# Fitting a helical minibinder to L-dopachrome isomerase

This site on L-dopachrome isomerase poses a mixed chemical problem. Aromatic and proline rings lie beside loops that offer backbone polar groups and charged side chains, so a binder has to cover greasy surface while replacing the hydrogen bonds those loops make with water.

Target sequence: MPVIHTHVSTPLSAEQRERIKTAYGQAITAVPGKSEGWLMCPFESDMPIYFAGDDSKPAAYVEVNVFGSDVPRSAWEQLTQSIMKALNEELGIPNDRTYIRYTATTDWGWNGSNF

The starting design is a 73-residue minibinder that meets the site with two helices: SEEEEDEELMQAMSAIFAAMEDAALKMKNKKLRRLAMRIVNKMTDAFNRAFDERVERRKGKKGKKGKKKKKKQ

Modelled complex:
């Protein structure tokens, strides 16, 4: 059960959102045992983001959360490349203005109960 | 090649664990679903540790890193 929660300072058209969502669905398979079938992709756009006190250039903050305990570093590295590529190609967001935070936890609720 | 073998192993095992997660989450009994997901997570963790050790040995590491890195917490 994975989540890729994307926050960007740029506008986000429906077409751009669909292409990014599709890229995320392919990218999440880098995490062992994860698939698009259980992936949640929240998007928030047009939000102020200050990086180093500067909001004049595009920026992104992404949270990747997965149900699990130990995720290989190589999985996170592949996700970084795929996510930053998608945000740069679709939205023009520079890699050096994108943070991605990775979390794996078994503290997870779904369908009326916890795991 | 060893890199191609590692990629094939990761892809195959990831697909197996994803199918297990899907089957577990489709169970109607909440207590059994929780148990199944805990088992799937333990199997995935065990594979991830073994896979990291395999990759680190291929890169010529000293062979002790995996036990420290994975105990973690």
């Amino acid at each position: 059960m994975p989540v890729i929660h994307t926050h960007v300072s740029t506008p986000l058209s429906a077409e751009q959102r669909e292409r990014i969502k599709t890229a995320y669905g392919q990218a999440i398979t880098a995490v062992p045992g994860k698939s698009e079938g259980w992936l949640m992709c929240p998007f928030e756009s047009d939000m102020p983001i200050y990086f180093a006190g500067d909001d004049s250039k595009p920026a992104a903050y992404v949270e990747v959360n997965v149900f699990g305990s130990d995720v290989p570093r190589s999985a996170w590295e592949q996700l970084t490349q795929s996510i930053m590529k998608a945000l740069n190609e679709e939205l023009g967001i520079p890699n050096d203005r994108t943070y991605i935070r990775y979390t794996a936890t078994t503290d997870w609720g779904w369908n009326g109960s916890n795991f | 090649s060893e890199e191609e073998e590692d990629e094939e192993l990761m892809q195959a095992m990831s697909a197996i664990f994803a199918a297990m997660e899907d089957a577990a989450l489709k169970m109607k009994n909440k207590k059994l679903r929780r148990l199944a997901m805990r088992i799937v997570n333990k199997m995935t963790d065990a594979f991830n540790r073994a896979f990291d050790e395999r990759v680190e040995r291929r890169k010529g590491k000293k062979g002790k890193k995996g036990k420290k890195k994975k105990k973690k917490q």

All structures and binding effects here are computed rather than measured. Each step makes one or more swaps in the baseline, the best binder so far, and is judged against it.

## Step 1: Ser14Gln, Glu21Ile, Leu25Phe and Arg34Ser

With Ser14Gln, Glu21Ile, Leu25Phe and Arg34Ser, predicted binding worsens sharply. In the baseline, binder Ser14 sits against target Pro32 and Gly33, and binder Glu21 pairs with target Lys34. Binder Leu25 nestles among target Met1, Trp38, Trp110 and Phe115, and binder Arg34 leans on that last ring. The variant cannot be placed reliably on the target. Crowding at 14 or 25 and the lost charge pair are plausible causes, but these swaps cannot be separated.

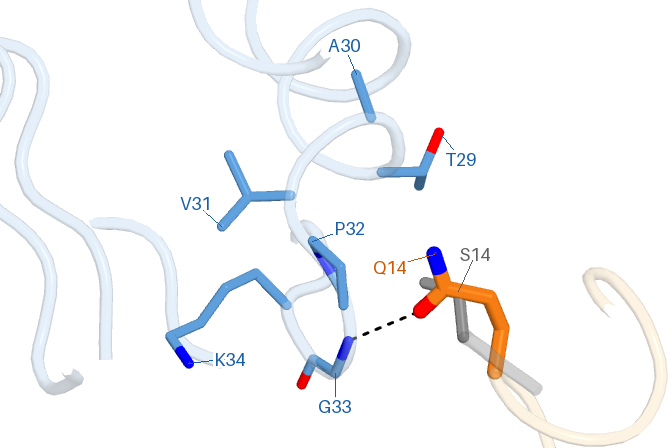
Ser14Gln beside target residues Thr29 to Lys34, with the old side chain gray, the new one orange and the target blue. Here and below, any dashes link polar atoms that lie close in one sampled model; the description keeps to bonds found in a majority of the models.

## Step 2: Arg33His, Asn41Asp, Asp45Asn and Lys69Arg

Arg33His, Asn41Asp, Asp45Asn and Lys69Arg leave the modelled hold on the target about as it was. Binder His33 keeps contact with target Trp110 and trades a hydrogen bond to target Ser113 for packing against target Phe115. Binder residues 41 and 45 still hydrogen-bond to target Ser69, while binder residue 69 has no lasting partner. Removing a negative charge near target Asp70 may help, but the set brings no net gain and is dropped.

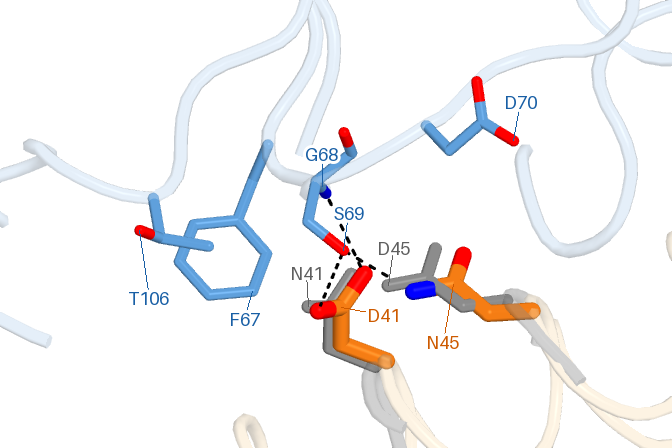
Asn41Asp and Asp45Asn with target Phe67, Gly68, Ser69 and Asp70.

## Step 3: Ser14Pro, Met37Arg, Thr44Val and Asp52Gln

Predicted engagement falls steeply with Ser14Pro, Met37Arg, Thr44Val and Asp52Gln. No trustworthy bound arrangement emerges, so any explanation is inference. Proline may distort the binder's first helix where it meets target Gly33, and arginine brings charge to where binder Met37 lay against target Phe67 and Phe115. The swaps at 44 and 52, near target Pro32 and Pro72 respectively, could also contribute.

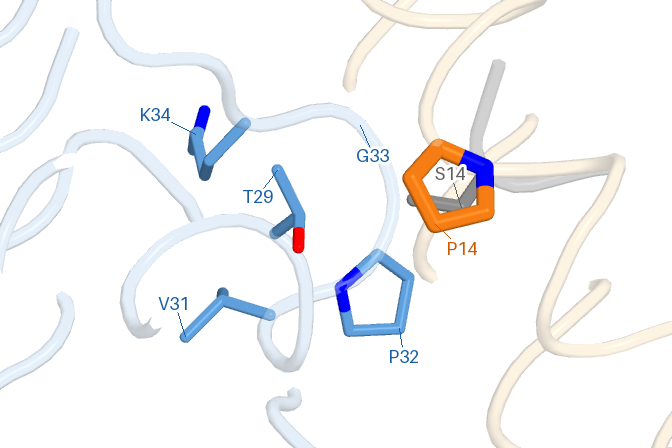
Ser14Pro laid onto the earlier design's pose, near target Pro32, Gly33 and Lys34.

## Step 4: Asp45Ser

For Asp45Ser, the computed verdict is strongly favorable. Asp45, on the binder's second helix, hydrogen-bonds to target Ser69 and the backbone of target Asp70, but holds its negative charge close to that aspartate's. Serine rests against target Ser69 and hydrogen-bonds to target Asp70 instead. Binder Phe47 now reaches target Pro32, and binder Asn48 gains contacts with target Ser69 and Asp70.

Relief of repulsion probably helps. Yet asparagine also removed the charge in step 2, among other swaps, without benefit, so serine's small size or hydroxyl may matter too. This becomes the baseline.

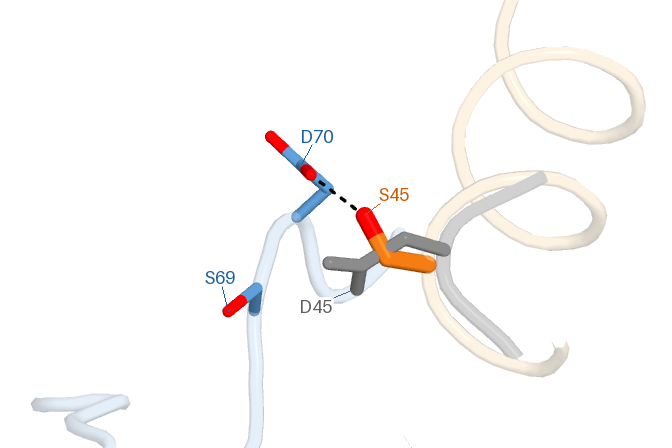
Asp45Ser beside target Ser69 and Asp70.

## Step 5: Met10Tyr, Ser14Ala and Asn48Ser

With Met10Tyr, Ser14Ala and Asn48Ser, predicted binding improves. Where binder Met10 touched only target Pro32, tyrosine spans target Ala30, Pro32 and Pro72 and hydrogen-bonds to the Ala30 backbone. Binder Ala14 holds target Gly33 backbone to backbone, which needs no hydroxyl. Binder Ser48 gives up target Pro32 and Ser69 and lies along target Asp70, Val71 and Pro72.

Elsewhere, binder Phe17 reaches target Pro32 and binder Asp52 bonds to the backbone of target Arg73, though binder Ser45 loses its hydrogen bond to target Asp70. Tyrosine's broader coverage is an attractive explanation, but it is not isolated. All three swaps carry forward.

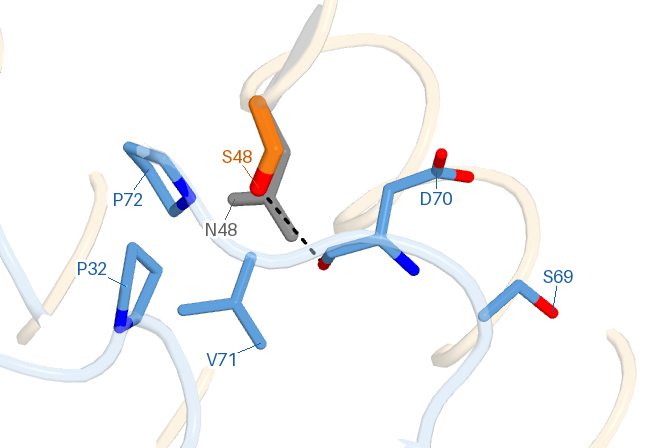
Asn48Ser with target Pro32 and Ser69 to Pro72.

## Step 6: Asn29Asp

Asn29Asp leaves the predicted grip essentially unchanged. This binder loop position makes no sustained contact in either form. Binder Ser45 regains its hydrogen bond to target Asp70 without evident benefit, and the baseline stands.

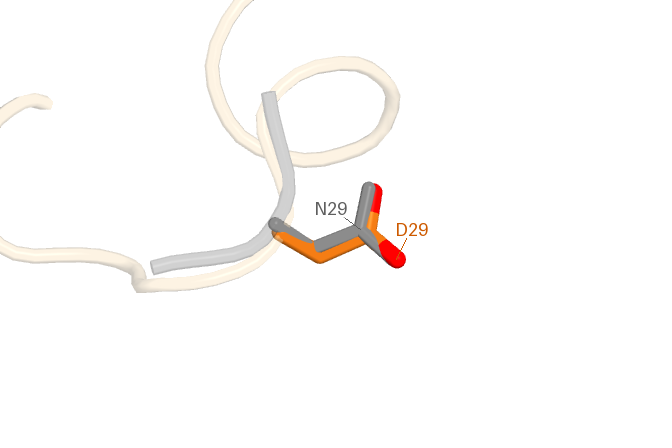
Asn29Asp, with no target residue near enough to draw.

## Step 7: Asn41Asp

Modelled engagement by the Asn41Asp variant stays level. Both side chains hydrogen-bond from the second helix to target Ser69 and its backbone, while packing shifts from target Phe67 and Gly68 to Gly68 and Ser69. The preserved bonds probably explain the tolerance. The swap is not kept.

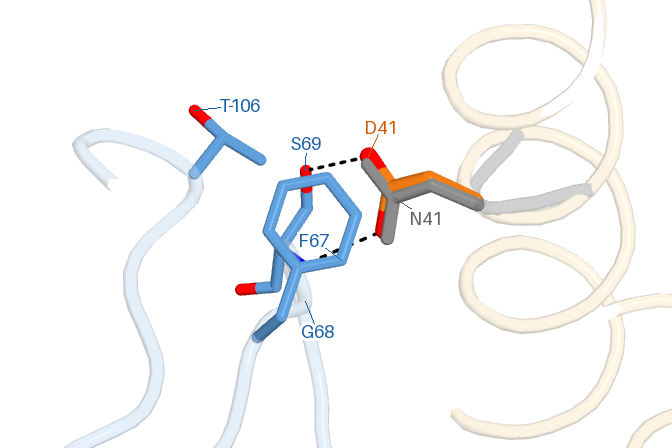
Asn41Asp with target Phe67, Gly68, Ser69 and Thr106.

## Step 8: Lys69Gly

The computed call on Lys69Gly is neutral. Neither residue, out in the binder's tail, settles against the target. The bond from binder Ser45 to target Asp70 reappears, as in both preceding steps, suggesting that it comes and goes easily. The baseline keeps its lysine.

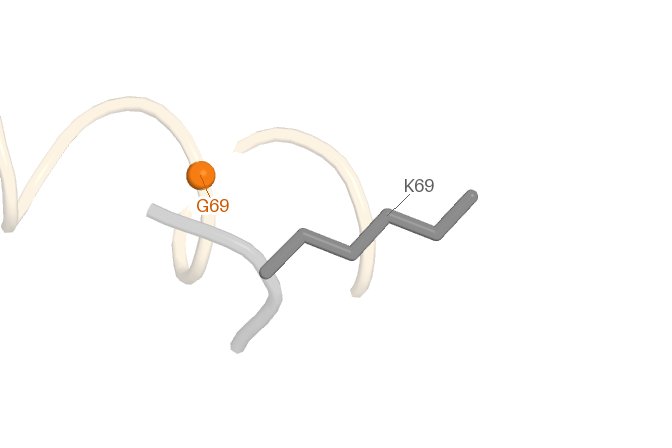
Lys69Gly, with no target residue within drawing range.

## Step 9: Ala19Val, Lys42Glu, Phe51Tyr and Glu56Asp

With Ala19Val, Lys42Glu, Phe51Tyr and Glu56Asp, binding is predicted to improve. Binder Asp56, on the second helix, forms a salt bridge with target Arg73 that the longer glutamate did not. Binder Tyr51 only grazes target Pro72 and Ser74, positions 19 and 42 remain without stable partners, and binder Glu21 adds packing against target Lys34. The new charge pair is the likeliest contributor, though it is never tested alone. All four swaps join the baseline.

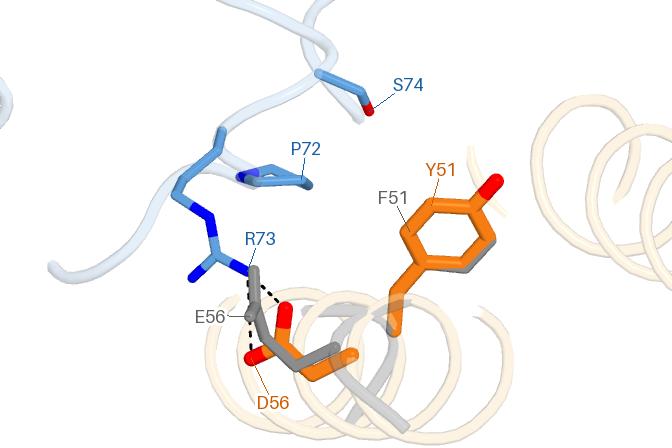
Phe51Tyr and Glu56Asp near target Pro72, Arg73 and Ser74.

## Step 10: Glu21Asp

Glu21Asp leaves the computed hold much as before. The shorter side chain loses the salt bridge to target Lys34 and the bond to the target Met1 backbone, touching target Gly33 instead. Binder Ala14 also loses its backbone hydrogen bond, and binder Thr44 its contact with target Pro32. The contacts do not explain why this costs so little. Glutamate stays.

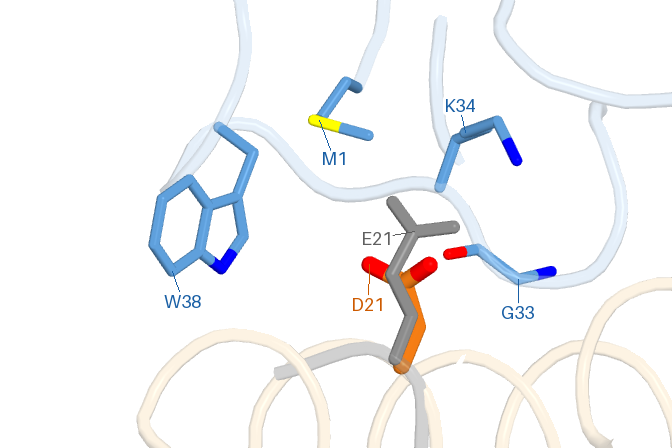
Glu21Asp with target Met1, Gly33, Lys34 and Trp38.

## Step 11: Leu25Ile, Arg34Glu, Ser48Pro and Asp52Ser

Predicted engagement weakens greatly with Leu25Ile, Arg34Glu, Ser48Pro and Asp52Ser. Binder Ile25 and Glu34 keep their predecessors' partners. Binder Pro48, however, loses target Asp70 and Val71, and binder Ser52 gives up target Pro72 along with a salt bridge and backbone hydrogen bond to target Arg73. The damage probably lies along this stretch, where proline may also bend the second helix. A few new contacts elsewhere do not compensate.

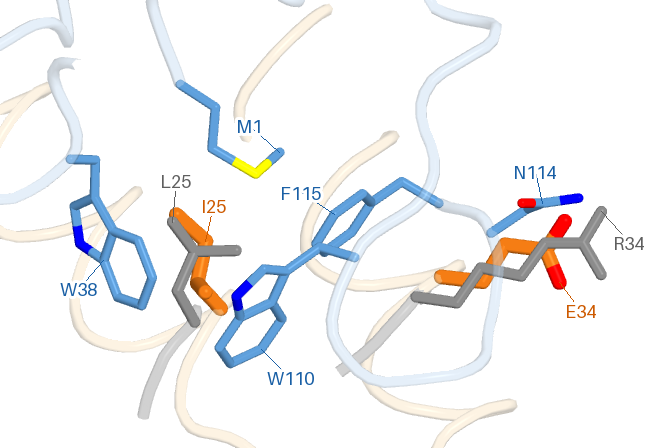
Leu25Ile and Arg34Glu among target Met1, Trp38, Trp110 and Phe115.

## Step 12: Asp22Val

For Asp22Val, the prediction is unfavorable. Asp22, on the binder's first helix, hydrogen-bonds to target Trp38, presumably at the indole NH. Valine's side chain cannot accept that bond and merely brushes target Ser35 and Trp38, so a lost polar fit is the likely cost.

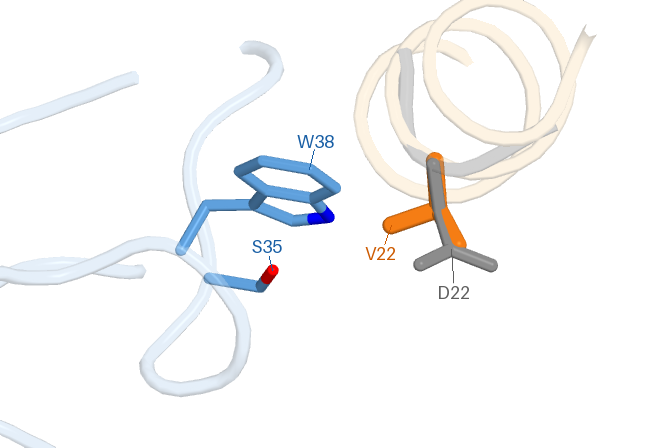
Asp22Val beside target Ser35 and Trp38.

## Step 13: Leu25Met

With Leu25Met, predicted binding holds. Methionine contacts the same target cluster of Met1, Trp38, Trp110 and Phe115, and binder Arg33 gains contact with target Phe115. Either nonpolar chain seems to cover this patch adequately, and leucine remains.

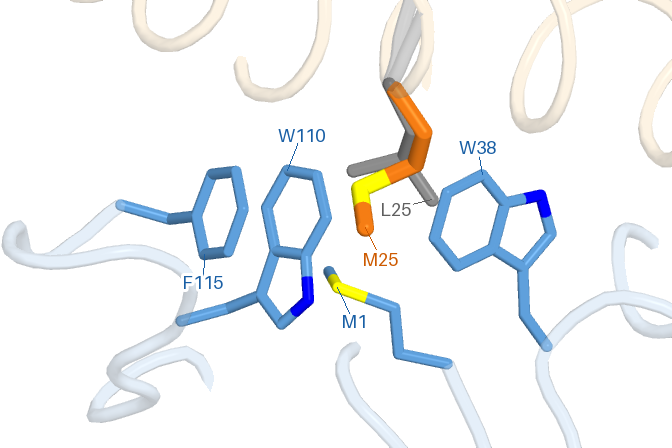
Leu25Met against target Met1, Trp38, Trp110 and Phe115.

## Step 14: Asp22Glu

Asp22Glu loosens the modelled hold. Glutamate keeps both the charge and the hydrogen bond to target Trp38, so contacts alone do not account for the loss. Taken with valine, it suggests that this position needs aspartate's particular reach, with the extra methylene perhaps adding strain or an entropic cost.

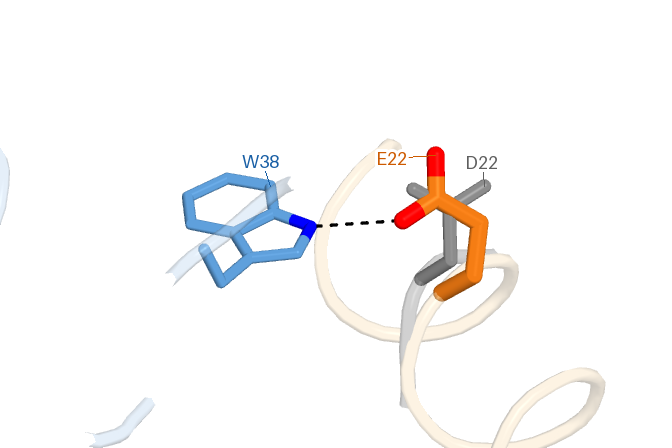
Asp22Glu beside target Trp38.

## Step 15: Arg49Lys

Computed engagement by the Arg49Lys variant persists at about the same level. Either cation on the second helix lies against target Asp70 and forms a salt bridge, while binder Ser45 moves its hydrogen bond from that residue's backbone to its side chain. The guanidinium group appears dispensable, but the baseline is unchanged.

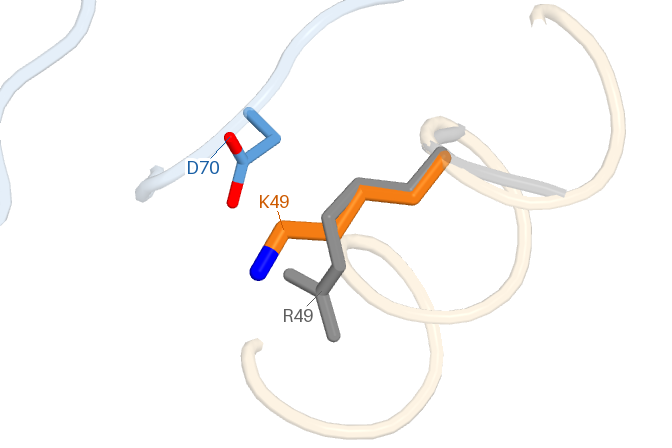
Arg49Lys beside target Asp70.

## Step 16: Asn29Asp, Lys31Glu and Asn41Asp

For Asn29Asp, Lys31Glu and Asn41Asp together, the predicted effect is neutral. Binder positions 29 and 31 have no persistent partners, and binder Asp41 again preserves the bonds to target Ser69. Binder Ser45 loses its bond to the target Asp70 backbone at little apparent cost. None of these swaps is kept.

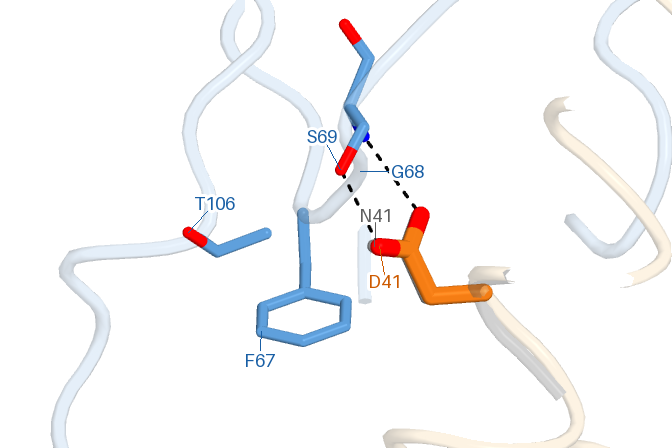
Asn41Asp near target Phe67, Gly68, Ser69 and Thr106.

## What this target wants from a binder

The best design comes from step 9 and is predicted to bind far better than the start, with a confidently modelled interface. It carries Met10Tyr, Ser14Ala, Ala19Val, Lys42Glu, Asp45Ser, Asn48Ser, Phe51Tyr and Glu56Asp.

Final sequence: SEEEEDEELYQAMAAIFAVMEDAALKMKNKKLRRLAMRIVNEMTSAFSRAYDERVDRRKGKKGKKGKKKKKKQ

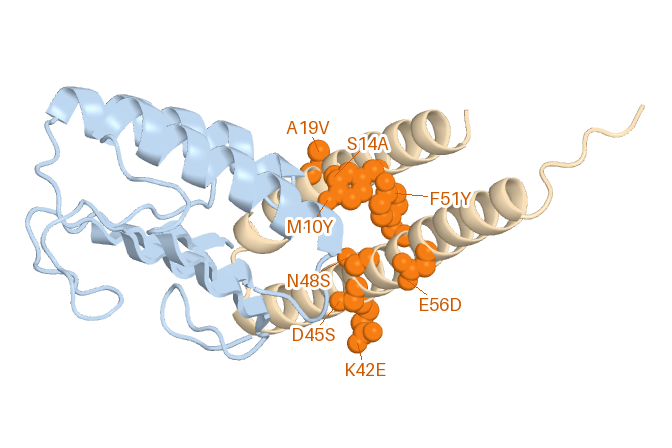
The final complex, with the target pale blue, the binder pale orange and side chains that differ from the start as orange spheres.

The predictions favor nonpolar cover over two patches. Binder Tyr10, Phe17, Thr44, Phe47 and a small residue at 14 surround target Pro32. Leucine or methionine at binder position 25, together with binder Met37, covers the target's aromatic rings.

Around these patches they favor short, well-placed polar groups on the binder: aspartate at 22 for target Trp38, asparagine or aspartate at 41 for target Ser69, and serines at 45 and 48 beside target Asp70. Charges are best complementary, with arginine or lysine at 49 facing target Asp70 and aspartates at 52 and 56 facing target Arg73. The evidence is firmest at 22 and 45, where single swaps change the outcome.

The models argue against aspartate at binder position 45 and against valine or glutamate at 22. Less certainly, because those swaps came in groups, they disfavor proline within either helix, bulk at 14 and charge at 37.